Binding this helix-turn-helix domain protein from Cyanophyceae poses a mixed chemical problem. The site combines greasy side chains, which favor burial, with charged ones, which need water or a polar partner. The binder is a nanobody, numbered sequentially along its chain.

Target: MTFGVIFVKDLYKSVVNKYMGLVRLRIREYAKERGWTIKEVSERSGVVYSTLRTYARSPGLATVDVTALQKLARTFDVMMEDLIEVVEE

Starting nanobody: QVKLEESGGGLVQAGRSLRLSCAASEHLSRFSYIGWFRQAPGKERESVAVILYRFDVPSYADSVKGRFTISRDNAKKTLYLQMNSLKPEDTAVYYCAAKYRGRRTFDSWGQGTQVTVSS

Predicted complex (target, then binder):
Amino acid sequence: MTFGVIFVKDLYKSVVNKYMGLVRLRIREYAKERGWTIKEVSERSGVVYSTLRTYARSPGLATVDVTALQKLARTFDVMMEDLIEVVEE
Amino acid sequence: QVKLEESGGGLVQAGRSLRLSCAASEHLSRFSYIGWFRQAPGKERESVAVILYRFDVPSYADSVKGRFTISRDNAKKTLYLQMNSLKPEDTAVYYCAAKYRGRRTFDSWGQGTQVTVSS
């Protein structure tokens, strides 16, 4: 197996599971840097708007769709690790 | 620019264990990923085990899950691979490799250490 998308997906599923309830996504920060609204982020990334709003507003997500995370990282041109903040309890 | 130096390779019988070490010239926090890759003769290089450093989460190739364990000692700037229940198909040159934070690819590689597993 090559080091690719599937391997990376499993890795980030593990991150979300390990830090369940403590994951915040830097969606608003990266959108602001680019002058994009959340609606524009949805259009550019292909992530459903309602999902994106939930992700952008949450102080600590219990679950995250890793495919959506990959789409957002690609859209913002950042690494997936840069998108994730693990908040302290 | 980091120097990565592997050690601990050798010839071992199938079913036995071996522990590889990788000494880094920089603190491991400089990397987003650090891990072990291997290449057998005539085959493509493949990932064996990597740590996503910031989150302290490992990932393993299916072929080594349950047998190999990746770990690190931050103070010693050293990465380890504990290889248990070795099989002849684990025979390969094992490389330590790292990806700096913000980089897209693994661009720091050791010279490799040979692991040969005899039946």

Every structure and effect described here comes from computation, not experiment. Each round is compared with the working design, the best so far.

## Round 1: Trading leucine and phenylalanine

Q: What does L52F/F106L do?

A: It ranks far lower. In the starting nanobody, Leu52 in CDR2 rests against target Tyr12, and Phe106 in CDR3 against target Phe3. The variant cannot be placed reliably, so its contacts are unknown.

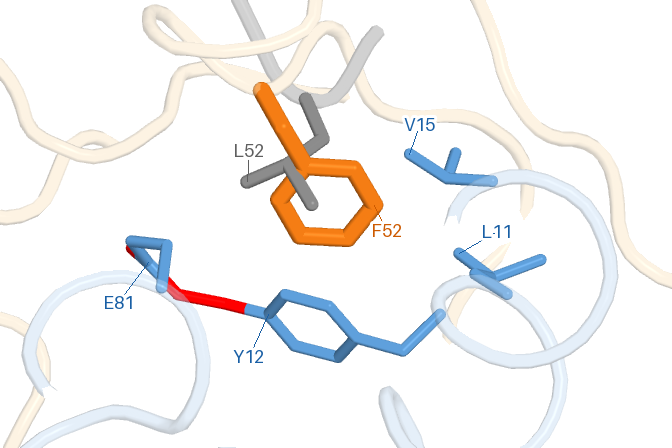
L52F beside target Leu11, Tyr12, Val15 and Glu81, with old side chains gray, new ones orange and target residues blue. The close-ups each come from a single predicted structure, whose polar contacts are dashed; the discussion ignores those that don't recur across predictions.

## Round 2: Aromatics for charges

Q: How does D56W/R104Y fare?

A: Predicted binding is reduced. Binder Asp56 and Arg104 form salt bridges with target Lys18 and Asp77, respectively. Trp56 keeps only the backbone hydrogen bond to Lys18, and Tyr104 leans on target Met1. Binder Arg101 gains bridges to target Glu81 and Asp82, apparently too little compensation.

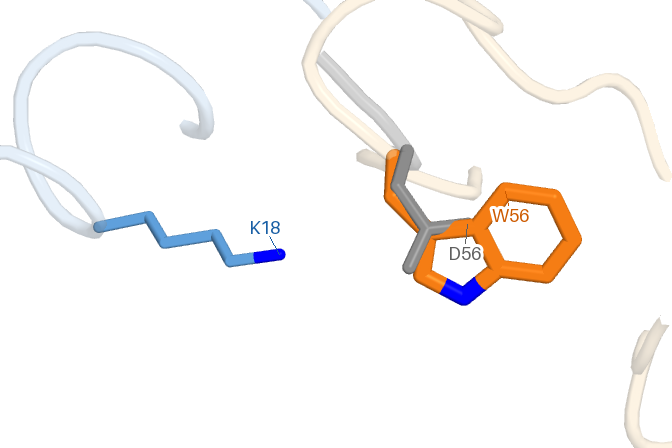
D56W near target Lys18.

## Round 3: Along the helix

Q: What comes of V57I/S59D?

A: The modelled interaction gets much weaker. In CDR2, Ile57 retains valine's contacts with target Ser14 and Val15 and adds Lys18. Asp59, like the serine, lies against target Leu11, and putting a charge beside that greasy residue may be costly.

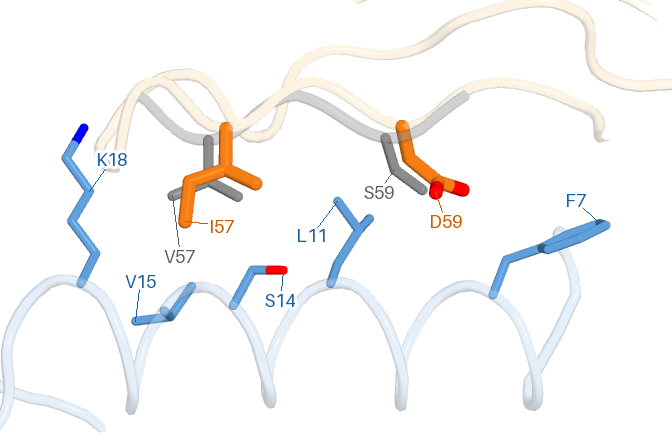
V57I/S59D with target Phe7, Leu11, Ser14, Val15 and Lys18.

## Round 4: Two kinds of ring

Q: Where does L52P/R103F rank?

A: Far lower, with no dependable model of the complex. Binder Arg103 only grazes target Met79, whereas Leu52 sits against target Tyr12. Proline could sacrifice that contact and strain CDR2, though the substitutions cannot be separated.

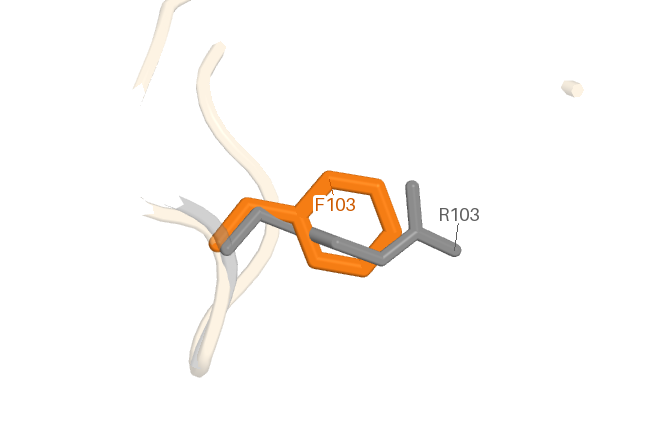
R103F, overlaid on the earlier design's pose, with no target residue close enough to draw.

## Round 5: Amides in CDR3

Q: What follows from K99Q/R101N?

A: Predicted binding is improved, and this becomes the working design. Binder positions 99 and 101 just brush target Met79 and Glu81, both before and after. Binder Ser32 in CDR1, however, gains a hydrogen bond to Glu81. Removing two long, positive side chains may let the loops settle more closely.

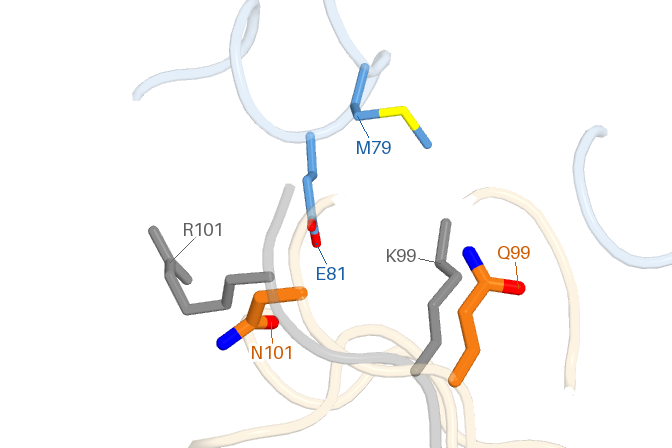
K99Q/R101N near target Met79 and Glu81.

## Round 6: A ring and an acid

Q: What happens with V50F/S59D?

A: The variant ranks far lower and has no trustworthy pose. Binder Val50 skims target Leu11, while Ser59 lies against it. Both variants carrying Asp59 do badly, consistent with a misplaced charge, although the bulky Phe50 could also contribute.

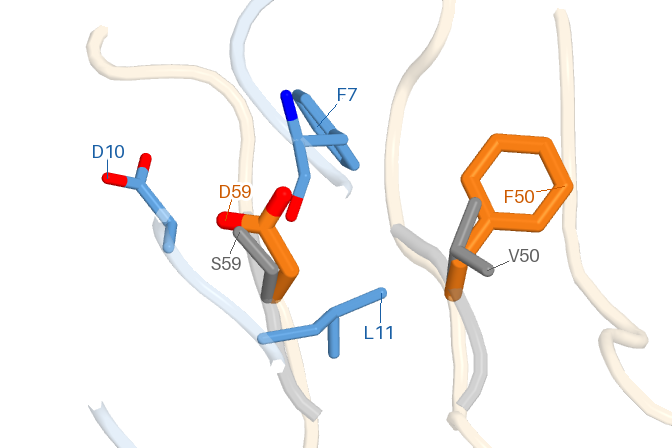
V50F/S59D, overlaid on the earlier design's pose, near target Phe7, Asp10 and Leu11.

## Round 7: Arginine in CDR1

Q: How does the interface respond to Y33R/P58L?

A: The modelled interface deteriorates sharply. Binder Tyr33 covers target Leu11, but arginine merely grazes target Val8, Tyr12, Met79 and Glu81. Binder Arg104 also loses contact with Met79. Position 58 stays marginal to Leu11, making the missing aromatic ring the likelier cause.

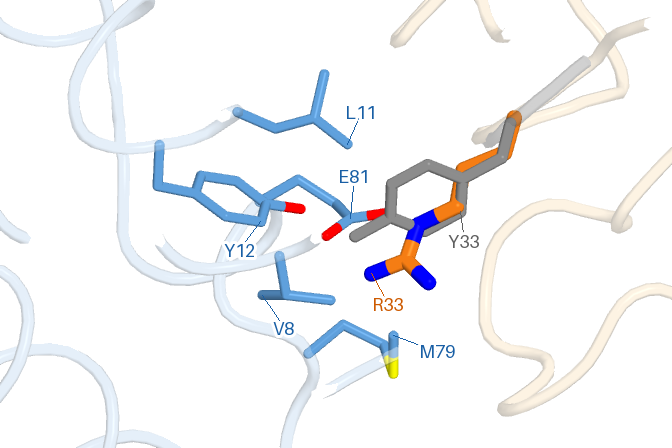
Y33R among target Val8, Leu11, Tyr12, Met79 and Glu81.

## Round 8: The CDR2 tip

Q: What is the effect of R54M/F55Y?

A: Predicted binding is greatly reduced, and the variant's position is uncertain. Binder Arg54 hydrogen-bonds to the backbone of target Glu81 and Ile84, despite the nearby positive charge of target Arg26. Binder Phe55 nestles among target Val15, Tyr19, Glu81, Ile84 and Val86. Methionine cannot supply arginine's side-chain hydrogen bonds, and tyrosine brings a hydroxyl into a largely greasy pocket.

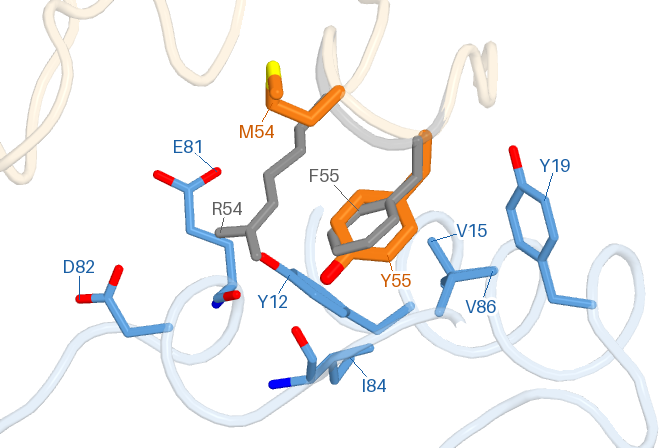
R54M/F55Y, overlaid on the earlier design's pose, near target Val15, Tyr19, Glu81, Ile84 and Val86.

## Round 9: Branched side chains

Q: How does Y53V/P58T compare?

A: The modelled interaction gets stronger, so both substitutions join the working design. Binder position 53 has no consistent target contact with either residue. Thr58 brushes target Leu11, as proline does, and now Ser14 too. These contacts explain little, and a better CDR2 shape is only a possibility.

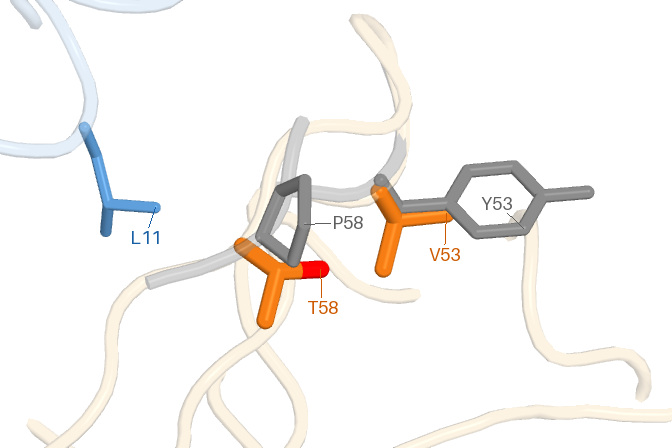
Y53V/P58T near target Leu11.

## Round 10: Isoleucine and lysine

Q: What does Q99I/R104K bring?

A: A much lower rank. Binder Lys104 preserves arginine's salt bridge to target Asp77 and its contact with Met79. Ile99 loses glutamine's faint touch on Met79, while binder Tyr33 gains a hydrogen bond to target Tyr12. The contacts do not account for so large a drop.

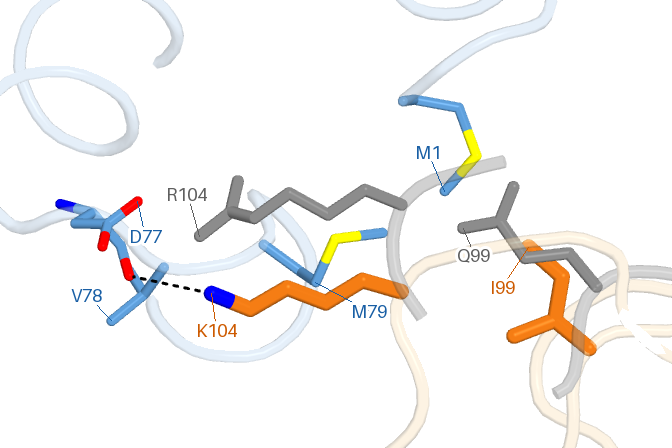
Q99I/R104K with target Met1, Asp77, Val78 and Met79.

## Round 11: Hydrophobic neighbors

Q: How does R54F/F55L perform?

A: It ranks far lower, and no reliable arrangement emerges. Binder Phe54 lacks arginine's donors for the backbone of target Glu81 and Ile84, while Leu55 offers less surface to the pocket around target Val15 and Tyr19. Either change could matter.

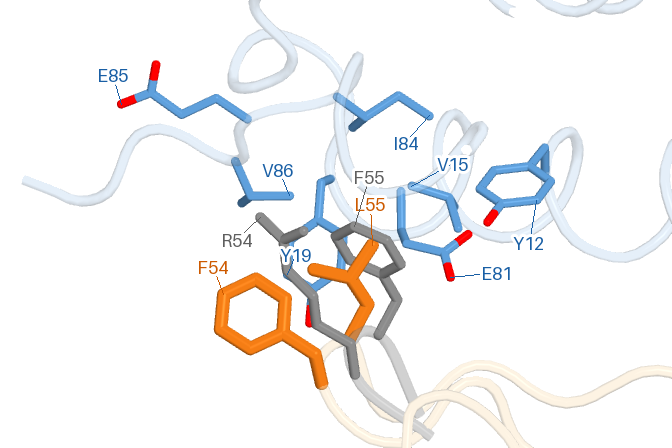
R54F/F55L near target Val15, Tyr19, Glu81, Ile84 and Val86.

## Round 12: Proline and tyrosine

Q: What results from R54P/F55Y?

A: The modelled interaction weakens greatly. Binder Pro54 makes no lasting contact, giving up arginine's hydrogen bonds. Tyr55 keeps its backbone bonds to target Lys18 and Tyr19 but trades contact with Glu81 and Ile84 for Tyr12. Binder Tyr33 also leaves target Phe3.

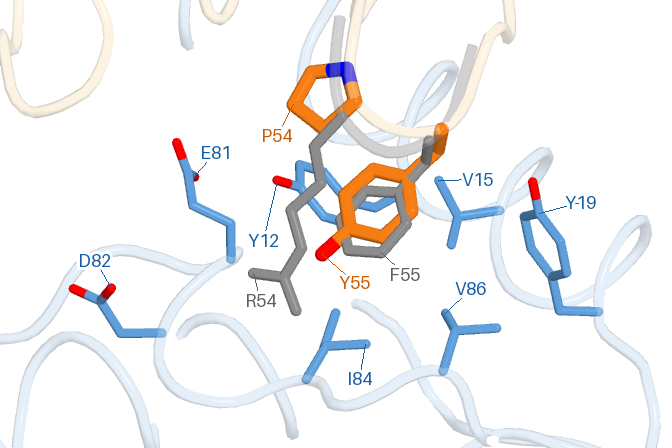
R54P/F55Y among target Tyr12, Val15, Tyr19, Glu81, Ile84 and Val86.

## Round 13: Two tryptophans

Q: What does L52W/R104W change?

A: Predicted binding falls steeply. Beyond leucine's contacts with target Leu11 and Tyr12, binder Trp52 reaches Val15 and Ile84 and hydrogen-bonds to Glu81. Trp104 abandons target Asp77 and Met79 for Gln70.

The pose shifts, too. Binder Arg54 gains a salt bridge to target Asp82 but loses its bond to Ile84, and binder Phe55 leaves target Tyr19. The added bulk seems to displace established contacts.

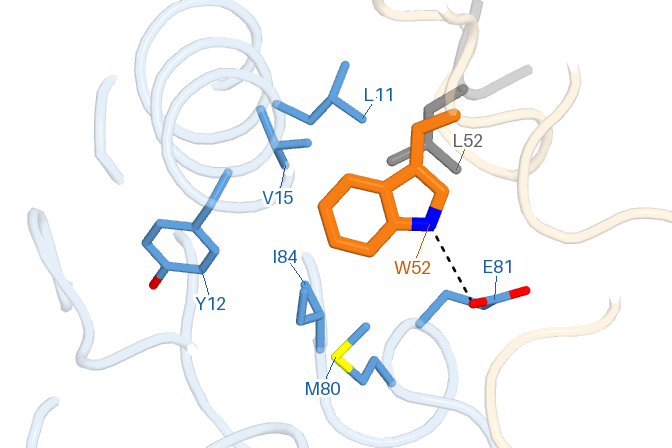
L52W with target Leu11, Tyr12, Val15, Met80, Glu81 and Ile84.

## Round 14: Two CDR2 positions

Q: Where does L52F/T58P land?

A: Well below the working design, with much weaker predicted binding. Binder Phe52 adds target Val15 and Glu81 to leucine's contacts, but binder Phe55 loses Glu81, suggesting that the rings compete for space. Restoring Pro58 removes the light touch on target Ser14 and may also contribute.

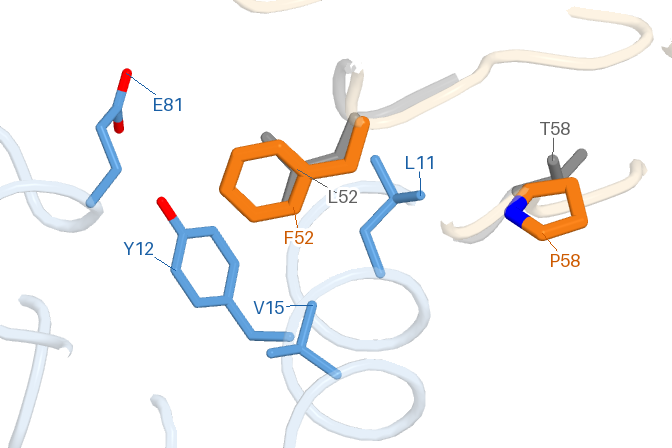
L52F/T58P near target Leu11, Tyr12, Val15 and Glu81.

## Round 15: Valine and lysine

Q: How does Y33V/R54K turn out?

A: The modelled interface deteriorates. Binder Val33 retains target Phe3 but loses Leu11. Lys54, still near target Arg26, bonds to the backbone of Glu81 but not Ile84, perhaps because lysine lacks arginine's forked tip. The bond from binder Ser32 to target Glu81 also disappears, as do the contacts of binder Val50 and Ser59 with target Phe3 and Phe7, respectively.

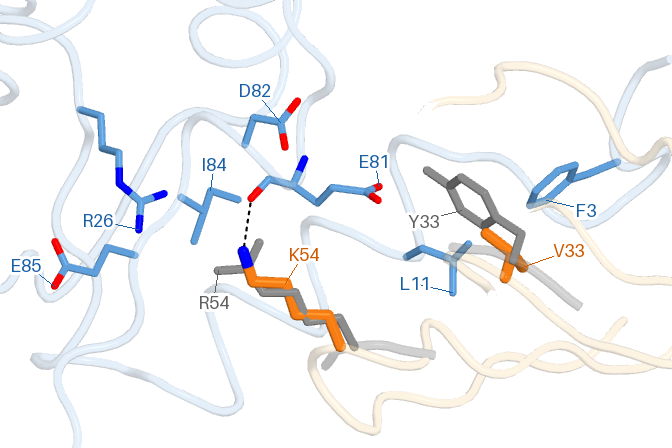
Y33V/R54K with target Phe3, Leu11, Arg26, Glu81 and Ile84.

## Round 16: Histidine and tryptophan

Q: What happens with S32H/L52W?

A: It ranks far lower and yields no credible pose. Both substitutions enlarge residues already in contact: binder Ser32 bonds to target Glu81, and Leu52 fits against target Leu11 and Tyr12. Crowding is a plausible cause.

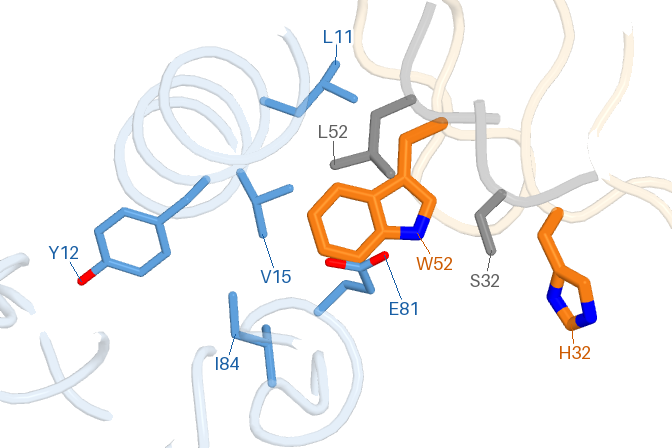
S32H/L52W near target Leu11, Tyr12, Val15, Glu81 and Ile84.

## Round 17: Longer side chains

Q: What is the outcome of S32Q/V50L?

A: The modelled interaction gets weaker. Binder Gln32 touches target Glu81 without serine's hydrogen bond. Leu50 keeps valine's contact with target Phe7 but exchanges Phe3 for Leu11. Binder Ala61 gains Phe7, while Tyr33 loses Phe3. The shorter originals appear to fit better.

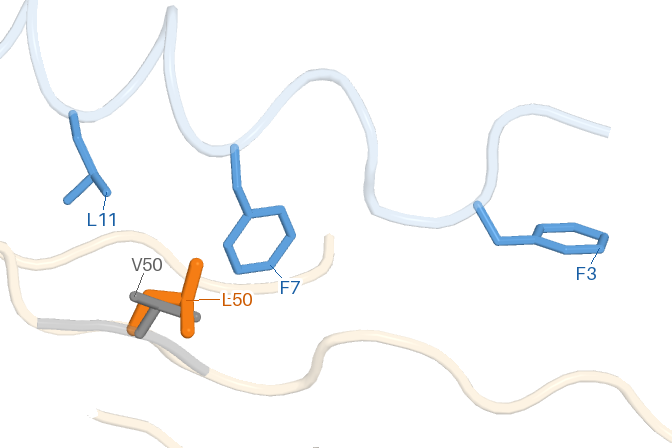
V50L beside target Phe3, Phe7 and Leu11.

## What this target wants

The best design is that of round 9, carrying Y53V/P58T/K99Q/R101N. It ranks far higher than the start, and its interface is predicted with confidence.

Final nanobody: QVKLEESGGGLVQAGRSLRLSCAASEHLSRFSYIGWFRQAPGKERESVAVILVRFDVTSYADSVKGRFTISRDNAKKTLYLQMNSLKPEDTAVYYCAAQYNGRRTFDSWGQGTQVTVSS

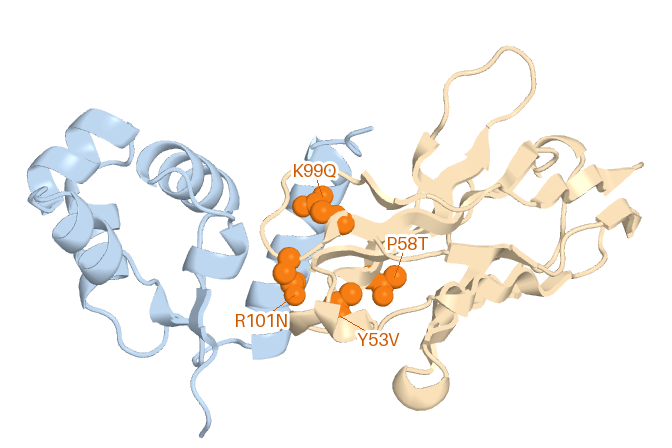
The final complex, with the target pale blue, the binder pale orange and side chains that differ from the start as orange spheres.

The predictions favor keeping the central contacts and adjusting the margins. Substitutions always come in pairs here, so individual preferences remain inferences.

The binder's CDR2 carries much of the interface. The models favor a medium aliphatic residue, Leu52, against target Leu11 and Tyr12, and an aromatic, Phe55, in the pocket lined by target Val15, Tyr19, Ile84 and Val86. Binder Tyr33, Phe37, Val50 and Phe106 cover target Phe3, while small, uncharged residues at 50 and 59 suit target Phe7.

Around this core, the favored polar partners are binder Arg54 for the backbone of target Glu81 and Ile84, Ser32 for Glu81, Asp56 for Lys18, and Arg104 for Asp77. At the edges, the predictions prefer amides at binder positions 99 and 101, valine at 53 and threonine at 58.

They argue against large rings or proline at binder position 52, extra bulk at 32 and 50, charges against target Leu11, and trading salt bridges or hydrogen bonds for more hydrophobic surface.